Substitutions in an antibody Fv against a Commensalibacter MerR family regulator

The target was a MerR family transcriptional regulator from Commensalibacter, or possibly one domain of it: MMTFEMFCLNLPEVTSAEIKIWIENQWLRPQEKDGNYLFQEIDEARVHLIIELRDDLGITEDAMSVVLNLLDQLYTTRRQMKYLCEVIATDHYPDTQQKLRHMMTQQVIVDL

The starting Fv, numbered sequentially along its heavy (H:) and light (L:) chains, was: VH: QVQLQESGPGLVKPSETLSLTCTVSGFSHDYYRIHWVRQAPGKGLEWLGVIDFVDIPFYNTPFTSRLTISVDTSKNQFSLKLSSVTAADTAVYYCARDDHSGLEHWGQGTLVTVSS VL: EIVLTQSPDFQSVTPKEKVTITCRASQSVRSRLHWYQQKPDQSPKLLIKHASQSVSGIPSRFSGSGSGTDFTLTINSLEAEDAATYYCQQSSFLLSTFGQGTKLEIK

Co-folded model of the target and the binder:
Amino acid sequence: MMTFEMFCLNLPEVTSAEIKIWIENQWLRPQEKDGNYLFQEIDEARVHLIIELRDDLGITEDAMSVVLNLLDQLYTTRRQMKYLCEVIATDHYPDTQQKLRHMMTQQVIVDL
Amino acid sequence: QVQLQESGPGLVKPSETLSLTCTVSGFSHDYYRIHWVRQAPGKGLEWLGVIDFVDIPFYNTPFTSRLTISVDTSKNQFSLKLSSVTAADTAVYYCARDDHSGLEHWGQGTLVTVSS
Amino acid sequence: EIVLTQSPDFQSVTPKEKVTITCRASQSVRSRLHWYQQKPDQSPKLLIKHASQSVSGIPSRFSGSGSGTDFTLTINSLEAEDAATYYCQQSSFLLSTFGQGTKLEIK
């Protein structure tokens, strides 16, 4: 876990102002504790992904939120499909639909 | 700690398909890519391709017609298949993990020899 | 395709000396260049990421510099254990390439 200052020192390719904007845009979503951001390895990976999209693929600032959202949806969909396949592979068939429905509704409860 | 291990047959006959598996464990997040890199005996590193965190593969241009990189739906296993092999495909094959910050984690490599 | 050309291909070196290895890219890779060390019968090991950033567990005698097309790996006081082959690698979202390698041997 890193503080904002240490995180920015580890990322000379971006300014601290850019990191703040990316958090404001929800492109980067660090953990927050007591009004301070705490950064992990996944946050560093996310920064480099944003840099690659901008610099290698020429994704403009206007399109970045849409591209990142689509990538996140693809990621989530792929993981949900993987979990579904595991359930089907281990199920004896009789309650597969009920098990899938139960698993999907648990995430809605946690959000509230 | 992140660990990668390649596995597959050590010997493959010419014109057949080379098939390898990379098993990944010890990860703290899923925002990683798996690269395949090979090294012919006494030669340098040759990048073959990558599969990203949304399971989309990208291949080095000379290999696009022969190479398939995929992920097993059961998880933690990545597959490399190289068709129509020749003696030139004899190499140590590595899988390596990229967290968008260089290839920090490598498997030990597995030697594949293409010989009659 | 981005071609990475390392120099020299081979160097025989004396312990305690400063060693410099260069990597030239055929087009700009900005700072997305990484350095690896490979000892005989071992997997490559990441030394420097993003041109100049340190990697945990790597001795401080290893440093990197450069951006765009011209990059340098420096070993400030060579030790006998640094005898190995060194590779640069450019990373991109779609494609990656390695340099041809630089072999360091101890005199």
């Amino acid at each position: 876990m890193m503080t904002f200052e240490m995180f920015c020192l580890n990322l000379p390719e971006v300014t601290s102002a850019e990191i703040k904007i990316w958090i404001e845009n929800q492109w980067l979503r660090p953990q927050e504790k007591d009004g301070n951001y705490l950064f992990q390895e996944i946050d560093e990976a996310r920064v480099h992904l944003i840099i690659e999209l901008r610099d290698d693929l020429g994704i403009t600032e206007d399109a970045m939120s849409v591209v990142l959202n689509l990538l996140d949806q693809l990621y989530t969909t792929r993981r949900q499909m993987k979990y579904l396949c595991e359930v089907i592979a281990t199920d004896h068939y009789p309650d597969t639909q009920q098990k899938l429905r139960h698993m999907m509704t648990q995430q809605v409860i946690v959000d509230l | 700690q992140v660990q990668l291990q390649e596995s597959g047959p050590g010997l493959v006959k010419p014109s057949e398909t080379l098939s390898l598996t990379c098993t990944v464990s010890g990860f703290s997040h899923d925002y990683y890519r798996i690269h395949w890199v090979r090294q012919a005996p006494g030669k340098g590193l040759e990048w073959l391709g990558v599969i990203d965190f949304v399971d989309i593969p990208f291949y080095n241009t000379p290999f696009t017609s022969r190479l398939t990189i995929s992920v097993d739906t059961s998880k933690n296993q990545f597959s490399l298949k190289l068709s129509s092999v020749t003696a030139a495909d004899t190499a140590v094959y590595y899988c390596a993990r990229d967290d968008h910050s260089g290839l920090e984690h490598w498997g030990q490599g597995t030697l594949v020899t293409v010989s009659s | 395709e981005i071609v990475l050309t390392q120099s020299p291909d081979f160097q025989s070196v004396t312990p305690k000396e400063k060693v410099t290895i260069t990597c030239r890219a055929s087009q700009s890779v900005r700072s997305r260049l990484h350095w690896y060390q490979q000892k005989p019968d071992q997997s490559p090991k990441l030394l420097i990421k993003h041109a100049s950033q340190s990697v945990s567990g790597i001795p401080s005698r290893f440093s990197g510099s450069g951006s765009g097309t011209d990059f340098t790996l420096t070993i400030n006081s060579l030790e006998a254990e640094d005898a190995a082959t060194y590779y640069c690698q450019q990373s991109s979202f779609l494609l990656s390439t390695f340099g041809q390698g630089t072999k360091l041997e101890i005199k």

All structures were computer models, and all effects on binding were predicted from them rather than measured.

1. Scoring L:H50P with L:S92I suggested poorer binding than that of the starting design. The substitutions put a rigid proline into CDR-L2 and a branched hydrophobic side chain into CDR-L3. Neither design could be placed reliably on the target, so no contact explained the loss, and the start remained the incumbent.

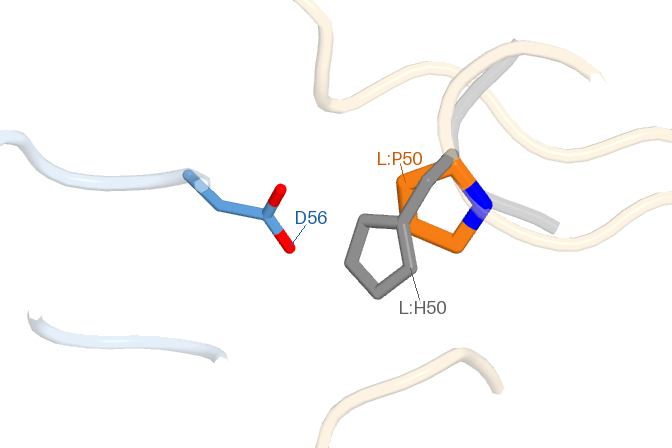
L:H50P near target D56, with the earlier binder laid onto the new pose, the old side chain in gray, the new one in orange and the target residue in blue. Dashes in these pictures mark polar contacts in a single prediction; the description keeps to bonds found in a majority of the models.

2. The binder with H:F53V was predicted to underperform the incumbent. Valine removed an aromatic ring from CDR-H2 and may have offered too little surface for packing, although the binding mode was still uncertain. The phenylalanine was retained.

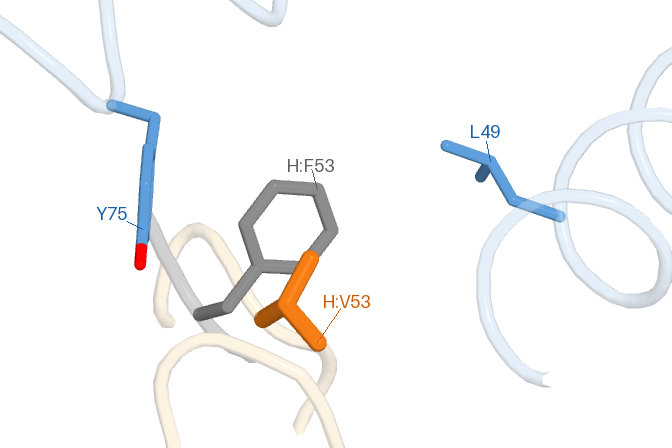
H:F53V with target L49 and Y75.

3. For L:H50Y with L:F93L, the predicted outcome was a loss of affinity. The variant enlarged a ring in CDR-L2 and removed one from CDR-L3. Without a dependable model of either complex, the loss had no structural explanation, and both substitutions were dropped.

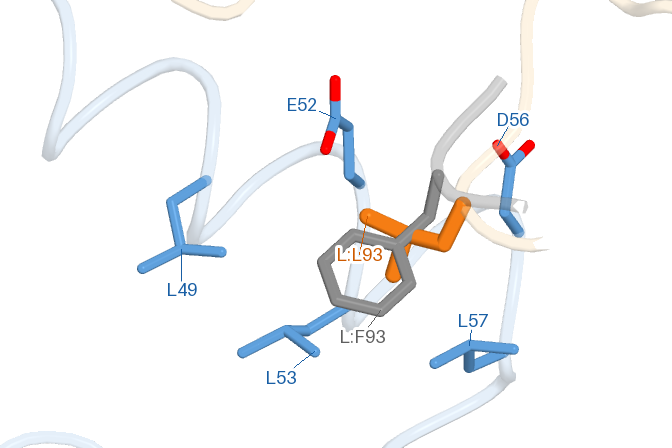
L:F93L with target L49, E52, L53, D56 and L57.

4. The binder bearing H:V54I was expected to hold the target better than the incumbent, and replaced it. The Fv now took a well-defined position, with H:I54 of CDR-H2 against the helical residues L74 and Y75 (residues without a prefix are the target's). One additional methylene may have helped the loop settle on this hydrophobic patch in this background, but there were no reliable earlier contacts for comparison.

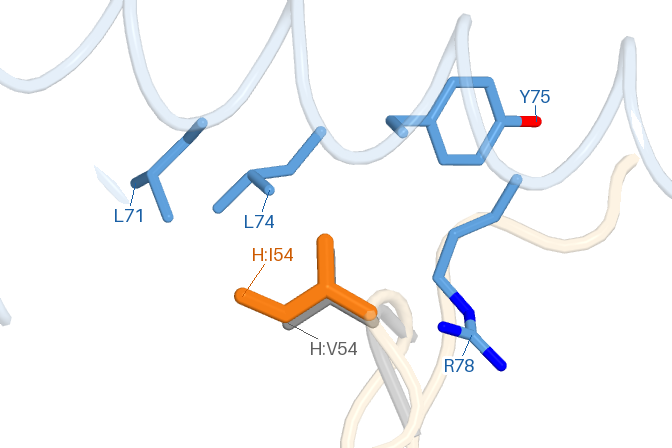
H:V54I with target L71, L74, Y75 and R78.

5. Evaluation of L:H50R predicted poorer binding. The CDR-L2 histidine had rested against E13 and H48, whereas the arginine variant had no trustworthy placement. A nearby glutamate was thus no guarantee that a positive charge would help. Together with the proline and tyrosine variants, this suggested a site suited to a compact polar ring, and histidine stayed.

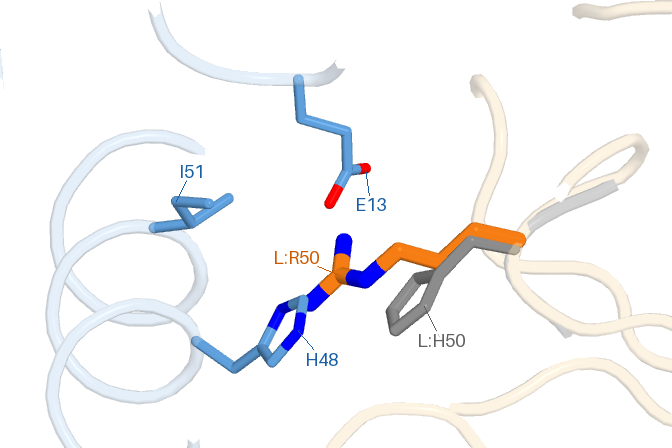
L:H50R, with the variant laid onto the earlier design's pose, beside target E13, H48 and I51.

6. The binder with H:D55G and H:H100Y was predicted to outbind the incumbent by a wide margin, and both substitutions were carried forward. In CDR-H2, glycine gave up the aspartate's salt bridge to R78 and only grazed that residue. However, the backbone of H:I54 gained a hydrogen bond to R78, H:I54 reached L71, and H:F53 met Y75. In CDR-H3, tyrosine kept the histidine's packing against H48, L49 and E52 but lost its hydrogen bond to E52. Glycine's flexibility may have let CDR-H2 sit closer, and the larger ring may have covered the helix better, but their contributions could not be separated.

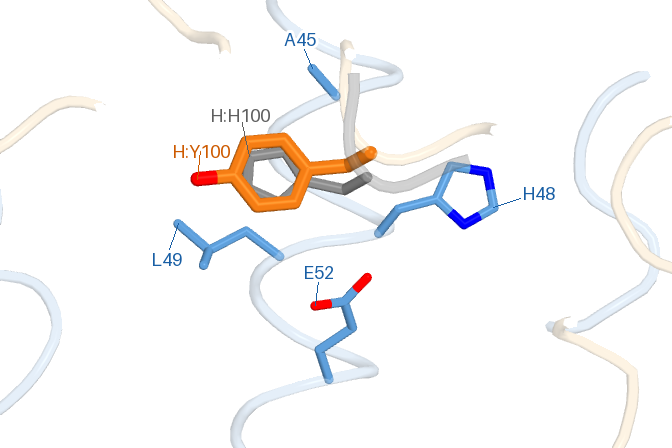
H:H100Y with target A45, H48, L49 and E52.

7. For H:Y31L with H:I54Q, the prediction was essentially no change in affinity, and the incumbent stood. In CDR-H1, leucine kept contact with I42 and R46, exchanged L49 for A45, and lacked the tyrosine's hydrogen bond to R46. Glutamine still lay against L71 and L74 and formed a hydrogen bond to the L71 backbone, but the Y75 contact and the bond to R78 were lost. Elsewhere, H:F53 gained L71, L:S92 left D56, and L:F93 lost its backbone hydrogen bond to E52. These gains and losses may have cancelled.

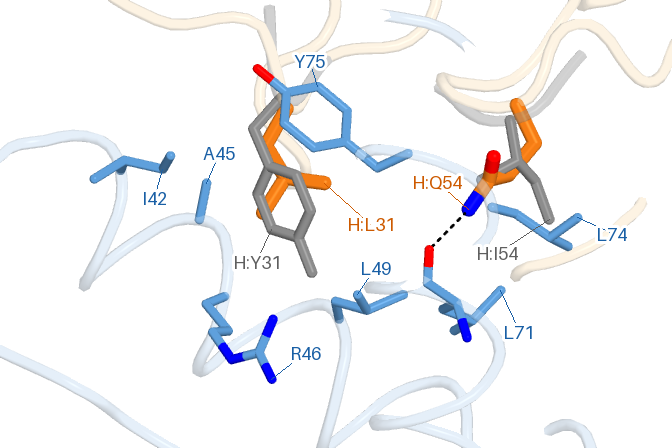
H:Y31L and H:I54Q with target I42, A45, R46, L49, L71, L74 and Y75.

8. The binder bearing H:Y100H and L:R32Y was computed to bind far more weakly than the incumbent, and was discarded. Histidine recovered its hydrogen bond to E52 and remained against H48 and L49. In CDR-L1, tyrosine kept the E52 contact but traded the arginine's salt bridges with D55 and D56 for a hydrogen bond to H48. L:R30 picked up a salt bridge to D56, while the backbone of L:F93 lost its bond to E52. Removing a positive charge from this acidic patch plausibly hurt, although the smaller ring in CDR-H3 could also have been responsible.

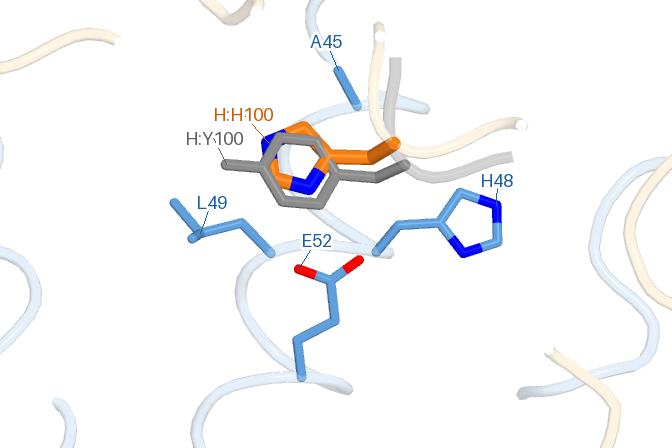
H:Y100H with target A45, H48, L49 and E52.

9. Modelling L:F93V suggested poorer binding, so the incumbent was kept. The CDR-L3 phenylalanine had spanned L49, E52, L53 and L57, with backbone hydrogen bonds to E52 and D56. Valine preserved only the interactions with E52 and L57. As this was a lone substitution, it implied that a large side chain was needed to reach across the target's leucines.

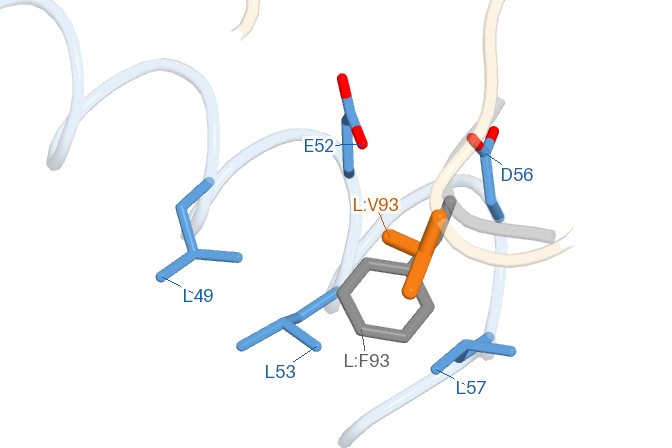
L:F93V with target L49, E52, L53, D56 and L57.

10. The binder with L:R30K roughly matched the incumbent in predicted affinity and was not adopted. Lysine in CDR-L1 reproduced both the arginine's packing and its salt bridge with D55, suggesting that the charge mattered more than the group carrying it.

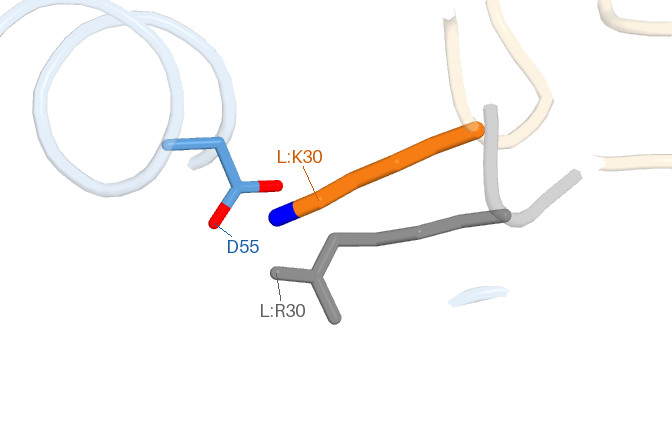
L:R30K with target D55.

11. For H:L103M with L:L95S, the predicted outcome was a gain of affinity, and this variant became the incumbent. Neither position, in CDR-H3 and CDR-L3 respectively, touched the target consistently before or after. L:F93 gained packing against D56, and the framework residue H:N76 lost a hydrogen bond to K82. These changes did not clearly explain the gain, which may have come from an effect of either substitution on loop shape.

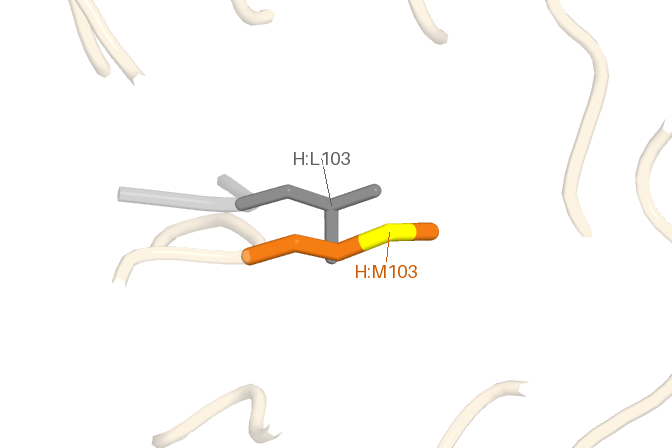
H:L103M, with no target residue near enough to be drawn.

12. The binder bearing H:D30V and H:I54G was expected to bind about as well as the incumbent, which was retained. In CDR-H1, valine stayed against Y75 but lost the backbone hydrogen bond to it and the salt bridges with R79 and K82. Glycine merely brushed L74, Y75 and R78, where isoleucine had packed against L71 and L74, and H:Y31 lost L49. New contacts of H:I56 with L74 and H:T73 with K82 may have compensated. Exposed salt bridges also often contribute little, because water competes for the charges.

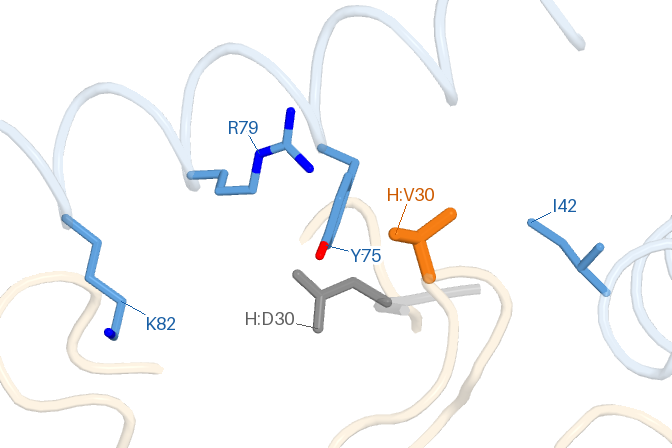
H:D30V with target I42, Y75, R79 and K82.

13. Scoring L:S31H predicted essentially unchanged binding, and serine was kept. Histidine in CDR-L1 preserved the packing and backbone hydrogen bond with E13, added another hydrogen bond to it and reached P12. Meanwhile, L:F93 lost its packing against D56, which may have offset the local additions.

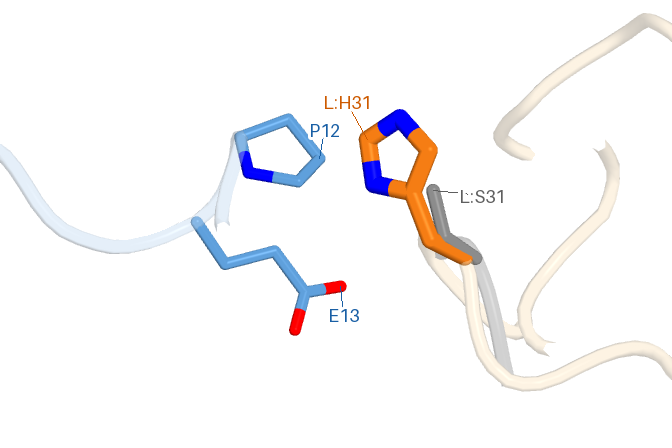
L:S31H with target P12 and E13.

14. The binder with L:L94Y was predicted to be about level with the incumbent and was not carried forward. Tyrosine in CDR-L3 kept the leucine's contact with L57, and also lay against D56 and formed a hydrogen bond to its backbone. That bond may only have repaid the cost of stripping water from the hydroxyl.

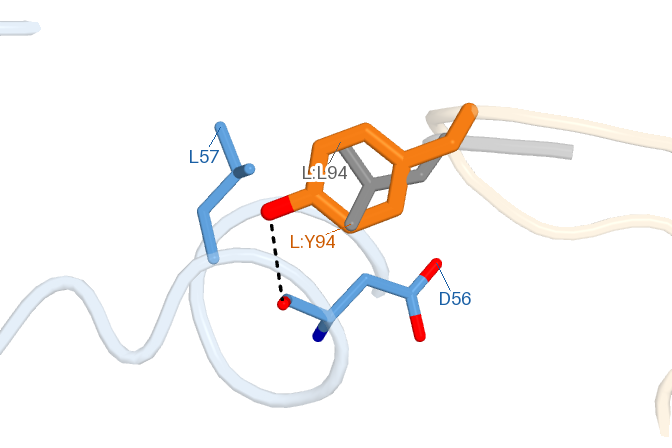
L:L94Y with target D56 and L57.

15. For H:F53L with H:Y100P, the computed outcome was a large loss of affinity, and the incumbent stood. Leucine lost the phenylalanine's packing against L49, L71 and Y75, making only a backbone hydrogen bond to R78. Proline scarcely reached H48 and E52, whereas tyrosine had covered H48 and L49. In the light chain, L:R32 lost its packing against E52, and L:F93 lost L49 and its backbone bond to E52. Removing both rings probably uncovered the hydrophobic centre of the site, and proline may have distorted CDR-H3, but neither substitution was tested alone.

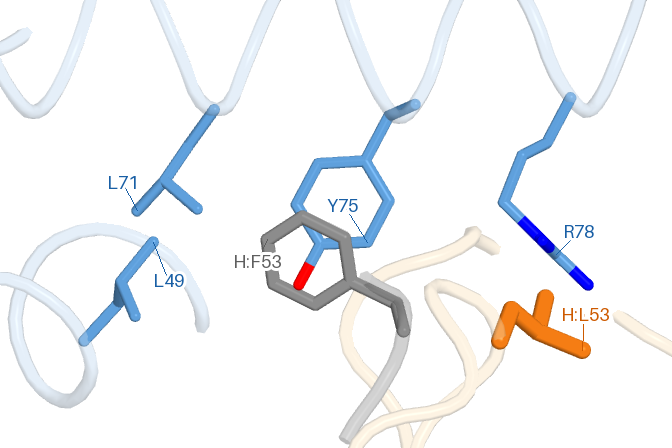
H:F53L with target L49, L71, Y75 and R78.

The best design overall was variant 11, which carried H:V54I, H:D55G, H:H100Y, H:L103M and L:L95S. It had a confidently modelled interface and was predicted to bind far better than the start. Its sequence was: VH: QVQLQESGPGLVKPSETLSLTCTVSGFSHDYYRIHWVRQAPGKGLEWLGVIDFIGIPFYNTPFTSRLTISVDTSKNQFSLKLSSVTAADTAVYYCARDDYSGMEHWGQGTLVTVSS VL: EIVLTQSPDFQSVTPKEKVTITCRASQSVRSRLHWYQQKPDQSPKLLIKHASQSVSGIPSRFSGSGSGTDFTLTINSLEAEDAATYYCQQSSFLSSTFGQGTKLEIK

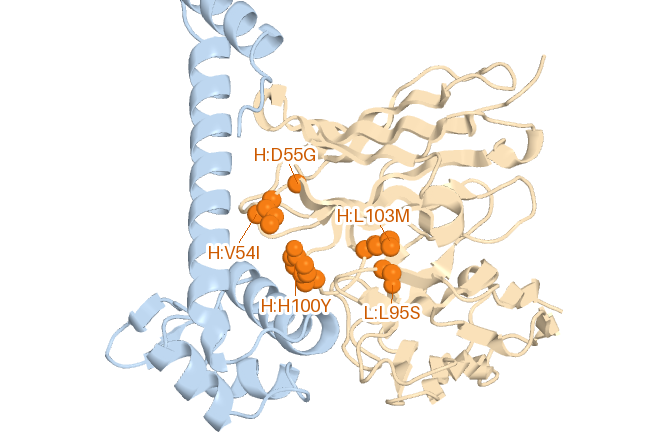
The whole final complex, with the target in pale blue, the binder in pale orange and the side chains that differ from the start as orange spheres.

Against this target, the predictions favored aromatic side chains converging on L49, with H:F53 extending to L71 and Y75, L:F93 to L53 and L57, and H:Y100 to H48. Single substitutions supported both phenylalanines, while the evidence for tyrosine came only from pairs. Around this centre, they favored the compact ring of L:H50 beside H48, and the best design set positive charges at L:R30 and L:R32 against D55 and D56, with lysine serving equally at the former. H:G55, H:M103 and L:S95 each arrived in a favorable pair, without individual proof.

The edges were more permissive. H:I54 improved on valine, yet it, H:D30 and H:Y31 could be replaced in particular combinations, and extra hydrogen bonds from replacing L:S31 or L:L94 brought no predicted gain. The changes to avoid were shrinking the central aromatic residues, replacing L:H50 and, on less direct evidence, removing the charge of L:R32.